Side-chain replacements in an antibody Fv against a bacterial mRNA interferase

The target was a bacterial mRNA interferase: MNLYSRGDVVLVDLSNGTPNSTSQFVSPAVVISSDTLNANLDTLIVCPIVDANGISESRIGATFLPQDVTGLGKNSIILSFQIRSIDRNRIIRRVGSLPALYMEQVQDGVSAALELH

The starting antibody Fv was: VH: QVQLVQSGAEVKKPGSSVKVSCKASGGTIYNYPLSWVRQAPGQGLEWMGGIFPLADYINYAQKFQGRVTITADESTSTAYMELSSLRSEDTAVYYCAREDEKVEALAFWGQGTLVTVSS VL: DIQMTQSPSSLSASVGDRVTITCRASQSIDNDLNWYQQKPGKAPKLLIYAADSLQSGVPSRFSGSGSGTDFTLTISSLQPEDFATYYCQQSYEPPLTFGQGTKVEIK

The predicted pose of the binder on its target:
């Protein structure tokens, strides 16, 4: 079983649990849960990544990722206010890792959303 | 079990292009990551790039960026790799290889396609 | 790019020998390390994924170990069909890079 670490960019199967012949939805996300939890639980905590749609600036809760940063091949936004728990078995594969600068912005957004000090 | 069948061997002149096909049977290529890997005579394995159509995801090794195009056709379960501006050092066996469900490794391999670039 | 360095480049061994091949990554790749076997004229065959997970249909004499930067493929008792070239490969991030290969030959 492959291991996933905090800061990993992963492709996640968000299908409704429908069998092989139905539509599948695969979406990128960044792992924000600690590596201690990642190693010991069946779930991980992630923030979704969406297309930037012409946006090229970051703000709290919405971190801009240039297309060549994470292996996604397109400009993207991390939605750090949209914190989600997923079963690890929904992860299809790892495609990259956030550089520390971008992970710090995500962490700031998560901390702001949860009023952590 | 999925089987990957590639198009036949090709002989090409320098400066031309080649397009190799990789057809899946007993499975699909659309829902799983698929890579192209080449091997020059007597040499090791070299990853050229990969595609995962369901995720709208394509990645090329920097060495081939601008010369390689990887595509997939869901209706025919066929992936393609096109390499342009061919040189003699592009003489190699070209493999397609697909990952398996929840296995981040190349579990299924095509038989290989020899591309010879001769002056 | 993550460079993968195998050692040795080749080795000679006898049937029944214990064979060890090492692979080093230029940076941590967690456990995202795969091993492949390739015989002349054939496509590579997956042996080990996620550093230590045995692929279906692969004999139990093959095992993998390691994490981070240092990984090992072990064949506990070499068989005649195991004379081949072995490659490690990282699946941690693109470009997915291979080691240079280790040729295992009959002594």
């Amino acid at each position: 079983m492959n291991l996933y670490s905090r800061g990993d960019v992963v492709l996640v199967d968000l299908s409704n649990g429908t069998p092989n012949s139905t539509s599948q939805f695969v979406s990128p996300a960044v792992v924000i849960s600690s590596d201690t939890l990642n190693a010991n639980l069946d779930t991980l905590i992630v923030c979704p990544i969406v297309d930037a749609n012409g946006i090229s600036e970051s703000r709290i809760g919405a971190t801009f990722l240039p297309q060549d940063v994470t292996g996604l091949g397109k400009n993207s936004i991390i939605l750090s206010f949209q914190i989600r728990s997923i079963d690890r078995n929904r992860i299809i594969r790892r495609v990259g890792s956030l550089p520390a600068l971008y992970m710090e912005q995500v962490q700031d957004g998560v901390s702001a959303a949860l009023e952590l000090h | 079990q999925v089987q990957l069948v590639q198009s036949g061997a090709e002989v090409k002149k320098p400066g031309s292009s080649v397009k190799v096909s990789c057809k899946a049977s007993g499975g699909t290529i659309y829902n799983y990551p698929l890579s192209w890997v080449r091997q020059a005579p007597g040499q090791g394995l070299e990853w050229m790039g990969g595609i995962f159509p369901l995720a709208d995801y394509i990645n090329y090794a920097q060495k081939f960026q601008g010369r390689v195009t990887i595509t997939a056709d869901e209706s025919t379960s066929t992936a393609y790799m096109e390499l342009s501006s061919l040189r003699s050092e592009d003489t190699a066996v070209y493999y397609c290889a697909r990952e398996d469900e929840k296995v981040e490794a190349l579990a299924f391999w095509g038989q290989g396609t020899l591309v010879t670039v001769s002056s | 790019d993550i460079q993968m360095t195998q050692s040795p480049s080749s080795l000679s061994a006898s049937v029944g020998d214990r064979v060890t091949i090492t692979c080093r990554a230029s940076q941590s790749i967690d456990n995202d390390l795969n091993w492949y076997q390739q015989k002349p004229g054939k496509a590579p065959k997956l042996l080990i994924y996620a550093a230590d997970s045995l692929q279906s249909g692969v004999p139990s004499r093959f095992s993998g170990s390691g994490s981070g930067t240092d990984f090992t493929l072990t064949i506990s008792s070499l068989q005649p069909e195991d004379f081949a070239t072995y490659y490690c490969q990282q699946s941690y991030e693109p470009p997915l890079t291979f080691g240079q290969g280790t040729k295992v030959e009959i002594k």

All structures, and whether each change helped or hurt binding, were computed predictions that no measurement confirmed.

The first mutant was H:P33E + L:P94M, and it was predicted to bind about as well as the starting design. (H: and L: mark the binder's heavy and light chains, target residues have no prefix, and each chain is numbered sequentially.) The glutamate in CDR-H1 lay against target R93 as the proline had, and the methionine in CDR-L3 only grazed R93 and V95. The starting design remained the template, meaning the best design so far, on which each new mutant was built.

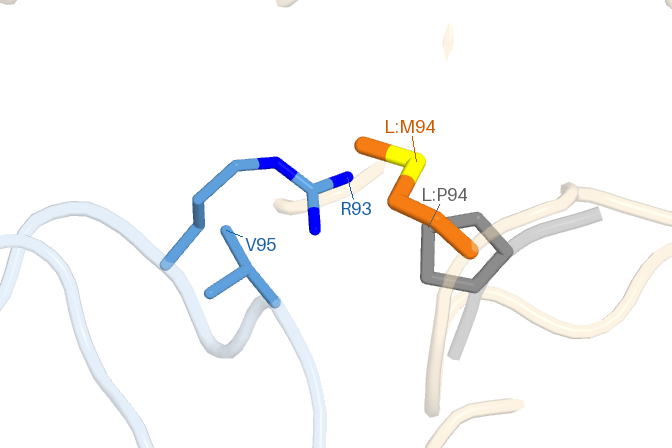
The L:P94M replacement is shown near target R93 and V95, with the old side chain gray, the new one orange and target residues blue. Here and below, any dashes link polar atoms that lie close in one sampled model; the text goes by what most predictions agree on, which may be fewer bonds.

Applied to the template, H:N31S + L:N31Y strongly disfavored predicted binding. H:N31 had only brushed Q24, whereas L:N31 had hydrogen-bonded to the backbone of target M1 and L3. A bulky tyrosine may not have fitted against the target's N-terminus, but the mutant could not be placed reliably, and neither replacement was tried alone.

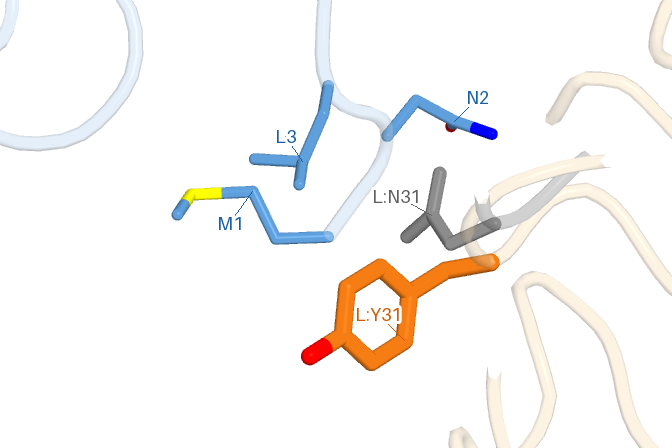
L:N31Y is shown with target M1, N2 and L3.

For the H:P33K mutant, predicted binding deteriorated sharply. The proline had rested against R93, and the lysine version gave no trustworthy structure. Since glutamate had been tolerated here, repulsion between the positive lysine and the target's arginine was a likely cause.

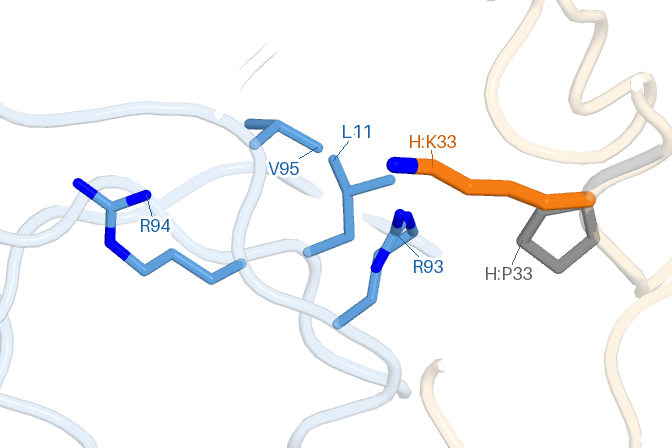
H:P33K is laid onto the template's pose beside target L11, R93, R94 and V95.

With L:P94F applied, modelled binding was maintained. The proline had scarcely reached V95, while the phenylalanine ring met both R93 and V95, and L:D32 gained a salt bridge to R94. However, H:P33 came away from R93, and hydrogen bonds from H:N59 to G71 and from L:Y92 to R94 were lost, so the changes may have cancelled.

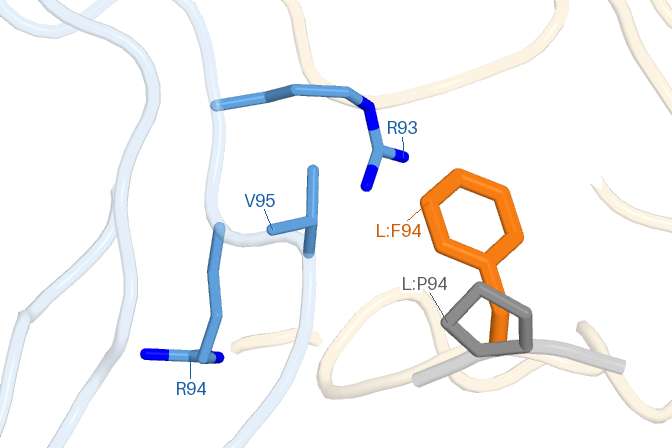
L:P94F is shown with target R93, R94 and V95.

The H:E101R + L:D30R mutant was predicted to bind better, and it became the template. In CDR-L1, L:D30 had hydrogen-bonded to S5 but sat near the equally negative D8. Arginine turned that mismatch into a salt bridge, although it lay near the positive R94. In CDR-H3, H:E101 had lacked a steady partner, whereas arginine paired with D13 and hydrogen-bonded to the N89 backbone. Both replacements complemented acidic target residues, and this mutant could not separate their contributions.

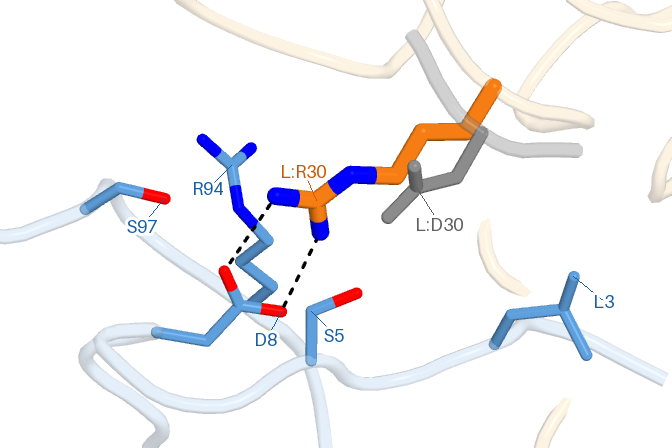
L:D30R is shown among target L3, S5, D8, R94 and S97.

Applied to the new template, L:Y92F was neutral for predicted binding. Phenylalanine kept both the ring contact with R94 and the hydrogen bond made through its own backbone, suggesting that the tyrosine hydroxyl was dispensable in this template.

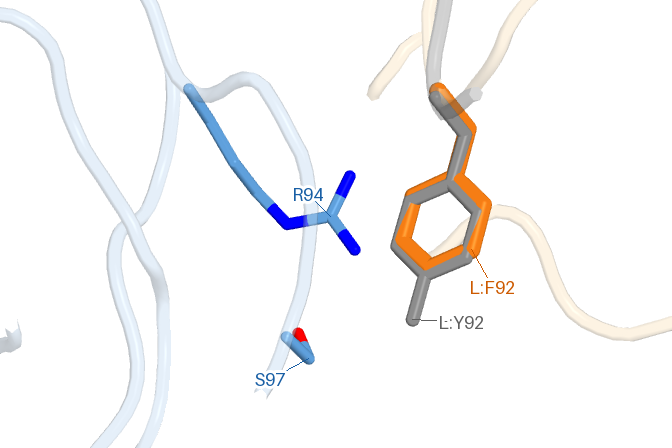
L:Y92F is shown beside target R94 and S97.

For H:N31F + L:Y92I, computed binding deteriorated. H:N31, which in this template hydrogen-bonded to Q24, gave way to a ring resting on T22. The isoleucine kept the backbone bond to R94 but lost the tyrosine's packing. The binder also shifted, with H:F52 moving off V26 and I92 toward R93 and V95. Either replacement could have been responsible.

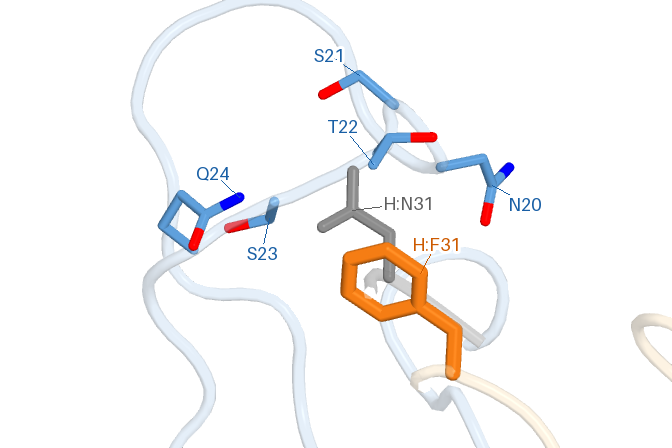
H:N31F is shown along the target loop from N20 to Q24.

With H:R101N applied, predicted binding held steady, even though asparagine gave up the D13 salt bridge and the bond to N89. Those contacts therefore seemed to contribute little. The earlier gain may have come from L:D30R, from removing the negative charge of H:E101, or from both. The template kept its arginine.

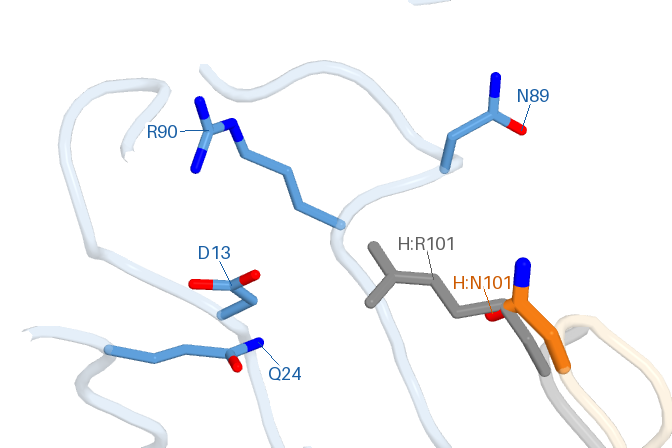
H:R101N is shown with target D13, Q24, N89 and R90.

The L:Y92D + L:P94Y mutant was expected to bind about the same as the template. Aspartate traded ring packing on R94 for a salt bridge and preserved the backbone bond. The new tyrosine, replacing a proline without a steady partner, hydrogen-bonded to R93 and leaned on V95. The added contacts brought no clear benefit, perhaps because polar groups must shed water to form them.

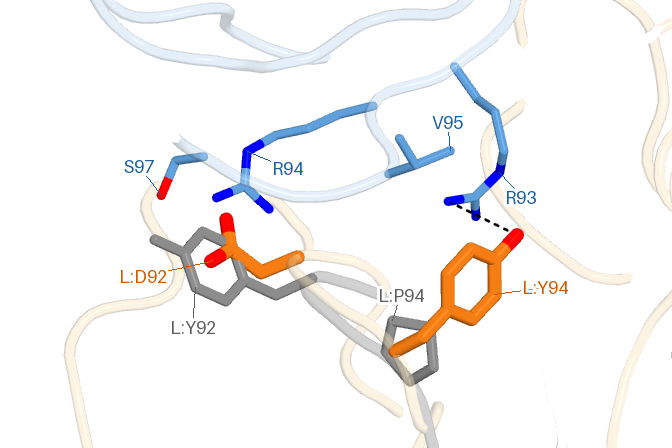
L:Y92D + L:P94Y is shown with target R93, R94, V95 and S97.

Applied to the template, H:E99L heavily disfavored modelled binding. This CDR-H3 glutamate had formed a salt bridge with R93, which leucine could not supply. No dependable structure emerged, but a reasonable inference was that the enclosed arginine needed a negative partner here.

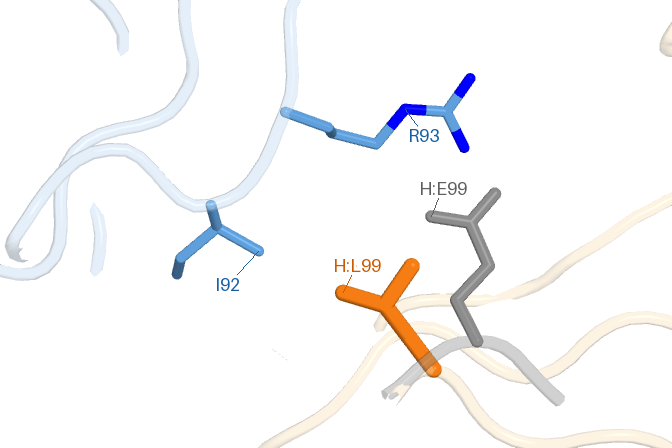
H:E99L is shown near target I92 and R93.

For the H:V103R mutant, predicted binding improved, and the replacement was carried forward. Valine had made no lasting contact, and arginine only skimmed N2, so direct contacts did not explain the gain. The neighboring H:E104, however, recovered its salt bridge to R93 and its hydrogen bond to the R94 backbone. The arginine may have helped indirectly by settling the CDR-H3 loop.

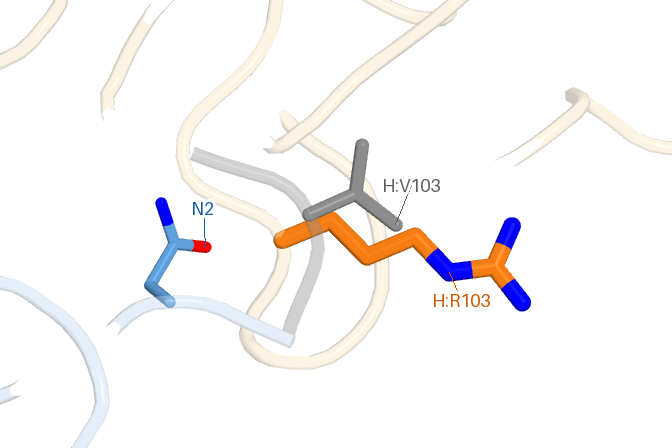
H:V103R is shown next to target N2.

With H:P33F applied, predicted binding was greatly enhanced, and this mutant became the template. Proline had touched I92 and R93, while phenylalanine lay against R93 alone. An aromatic face can interact favorably with arginine's flat, positive guanidinium group, which could explain why it helped where glutamate had been merely tolerated and lysine harmful. Elsewhere, H:Y57 reached target L72, and R94 gained a hydrogen bond from L:Y92 and a salt bridge from L:E93, although the light chain lost hydrogen bonds to the target's N-terminus.

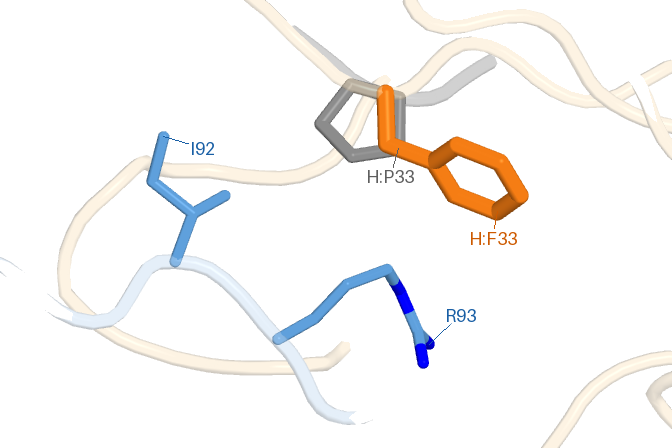
H:P33F is shown with target I92 and R93.

The H:L54A + H:E104N mutant was predicted to bind much as the template did. Alanine surrendered most of the leucine's contact with Q24 and V26. Asparagine lost the glutamate's bonds to N2, Y4, R93 and R94, but stayed against R93 and hydrogen-bonded to the I92 backbone. The contacts did not explain why such losses cost so little.

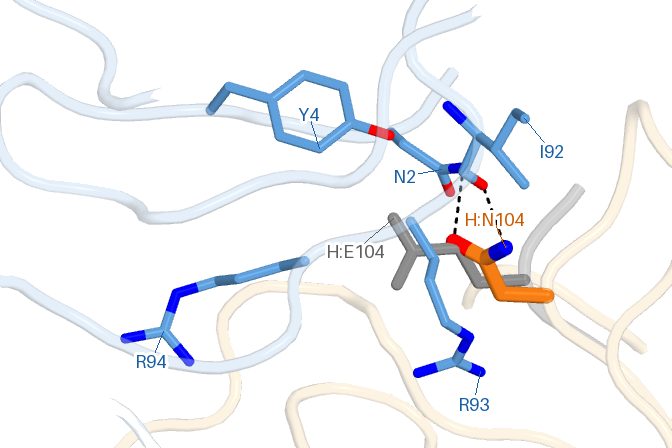
H:E104N is shown among target N2, Y4, I92, R93 and R94.

Applied to the template, L:D32S + L:L96F left computed binding essentially unchanged. Serine dropped the aspartate's hydrogen bond to N2, while phenylalanine pressed against R93, which the leucine had hardly reached. The salt bridge from L:E93 to R94 also disappeared, so added packing may have offset lost polar contacts.

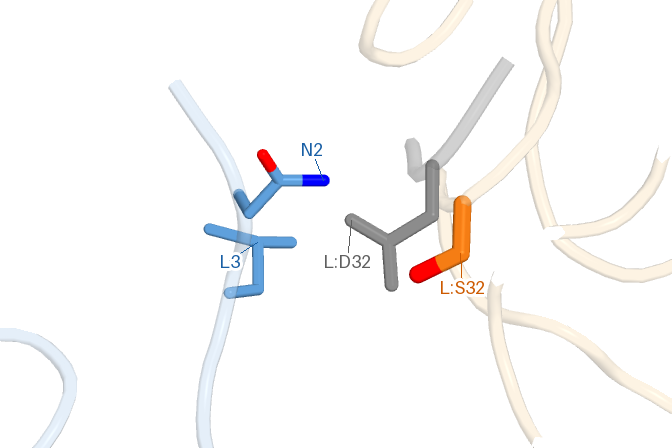
L:D32S is shown beside target N2 and L3.

For the H:Y57D mutant, predicted binding deteriorated severely. This CDR-H2 tyrosine had covered a hydrophobic patch formed by target L11, L72 and V95, and the short, charged aspartate made only glancing contacts there. The salt bridges from H:D56 to K74 and from H:E104 to R93 were lost as well. The patch probably needed a large, mostly nonpolar partner.

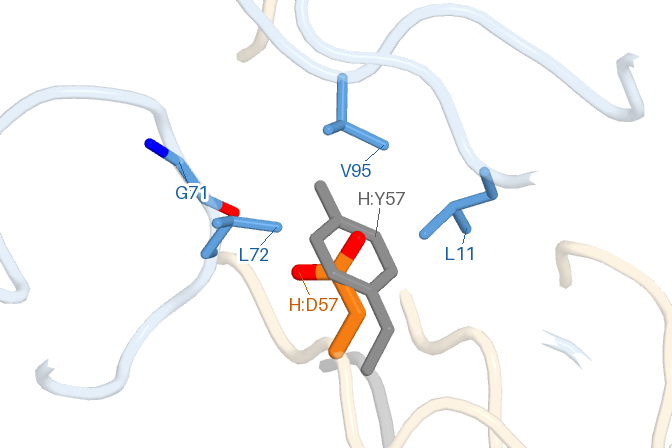
H:Y57D is shown with target L11, G71, L72 and V95.

The best design overall carried H:P33F + H:E101R + H:V103R + L:D30R. Its interface was modelled with confidence, and it was predicted to bind far better than the starting design.

Its sequence was: VH: QVQLVQSGAEVKKPGSSVKVSCKASGGTIYNYFLSWVRQAPGQGLEWMGGIFPLADYINYAQKFQGRVTITADESTSTAYMELSSLRSEDTAVYYCAREDRKREALAFWGQGTLVTVSS VL: DIQMTQSPSSLSASVGDRVTITCRASQSIRNDLNWYQQKPGKAPKLLIYAADSLQSGVPSRFSGSGSGTDFTLTISSLQPEDFATYYCQQSYEPPLTFGQGTKVEIK

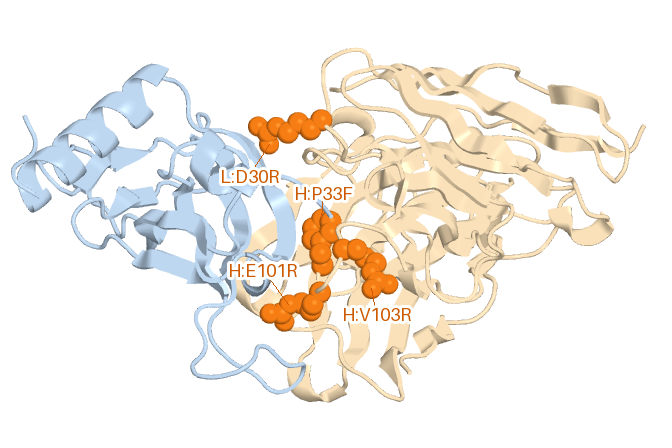
The whole final complex is shown with the target pale blue, the binder pale orange and the side chains that differ from the start as orange spheres.

Taken together, the predictions favored a binder built around target R93, with an aromatic ring at H:33 lying against it and a glutamate at H:99 balancing its charge. They also favored a large ring at H:57 over the patch of target L11, L72 and V95. At the edges, they preferred arginine at H:103, probably for an indirect reason, and the joint exchange of acidic residues for arginines at L:30 and H:101, near target D8 and D13, although asparagine served about as well at H:101.

The changes to avoid were lysine at H:33, loss of the acid at H:99 and a small charged residue at H:57. Keeping the asparagines at H:31 and L:31 and avoiding isoleucine at L:92 also looked prudent, though that evidence came only from paired replacements. L:94 accepted several larger side chains without benefit, and H:54, H:104, L:32 and L:96 tolerated the pairs tried. Extra contacts alone did not reliably raise predicted binding, which depended more on giving R93 aromatic and acidic partners and keeping the nearby hydrophobic patch covered.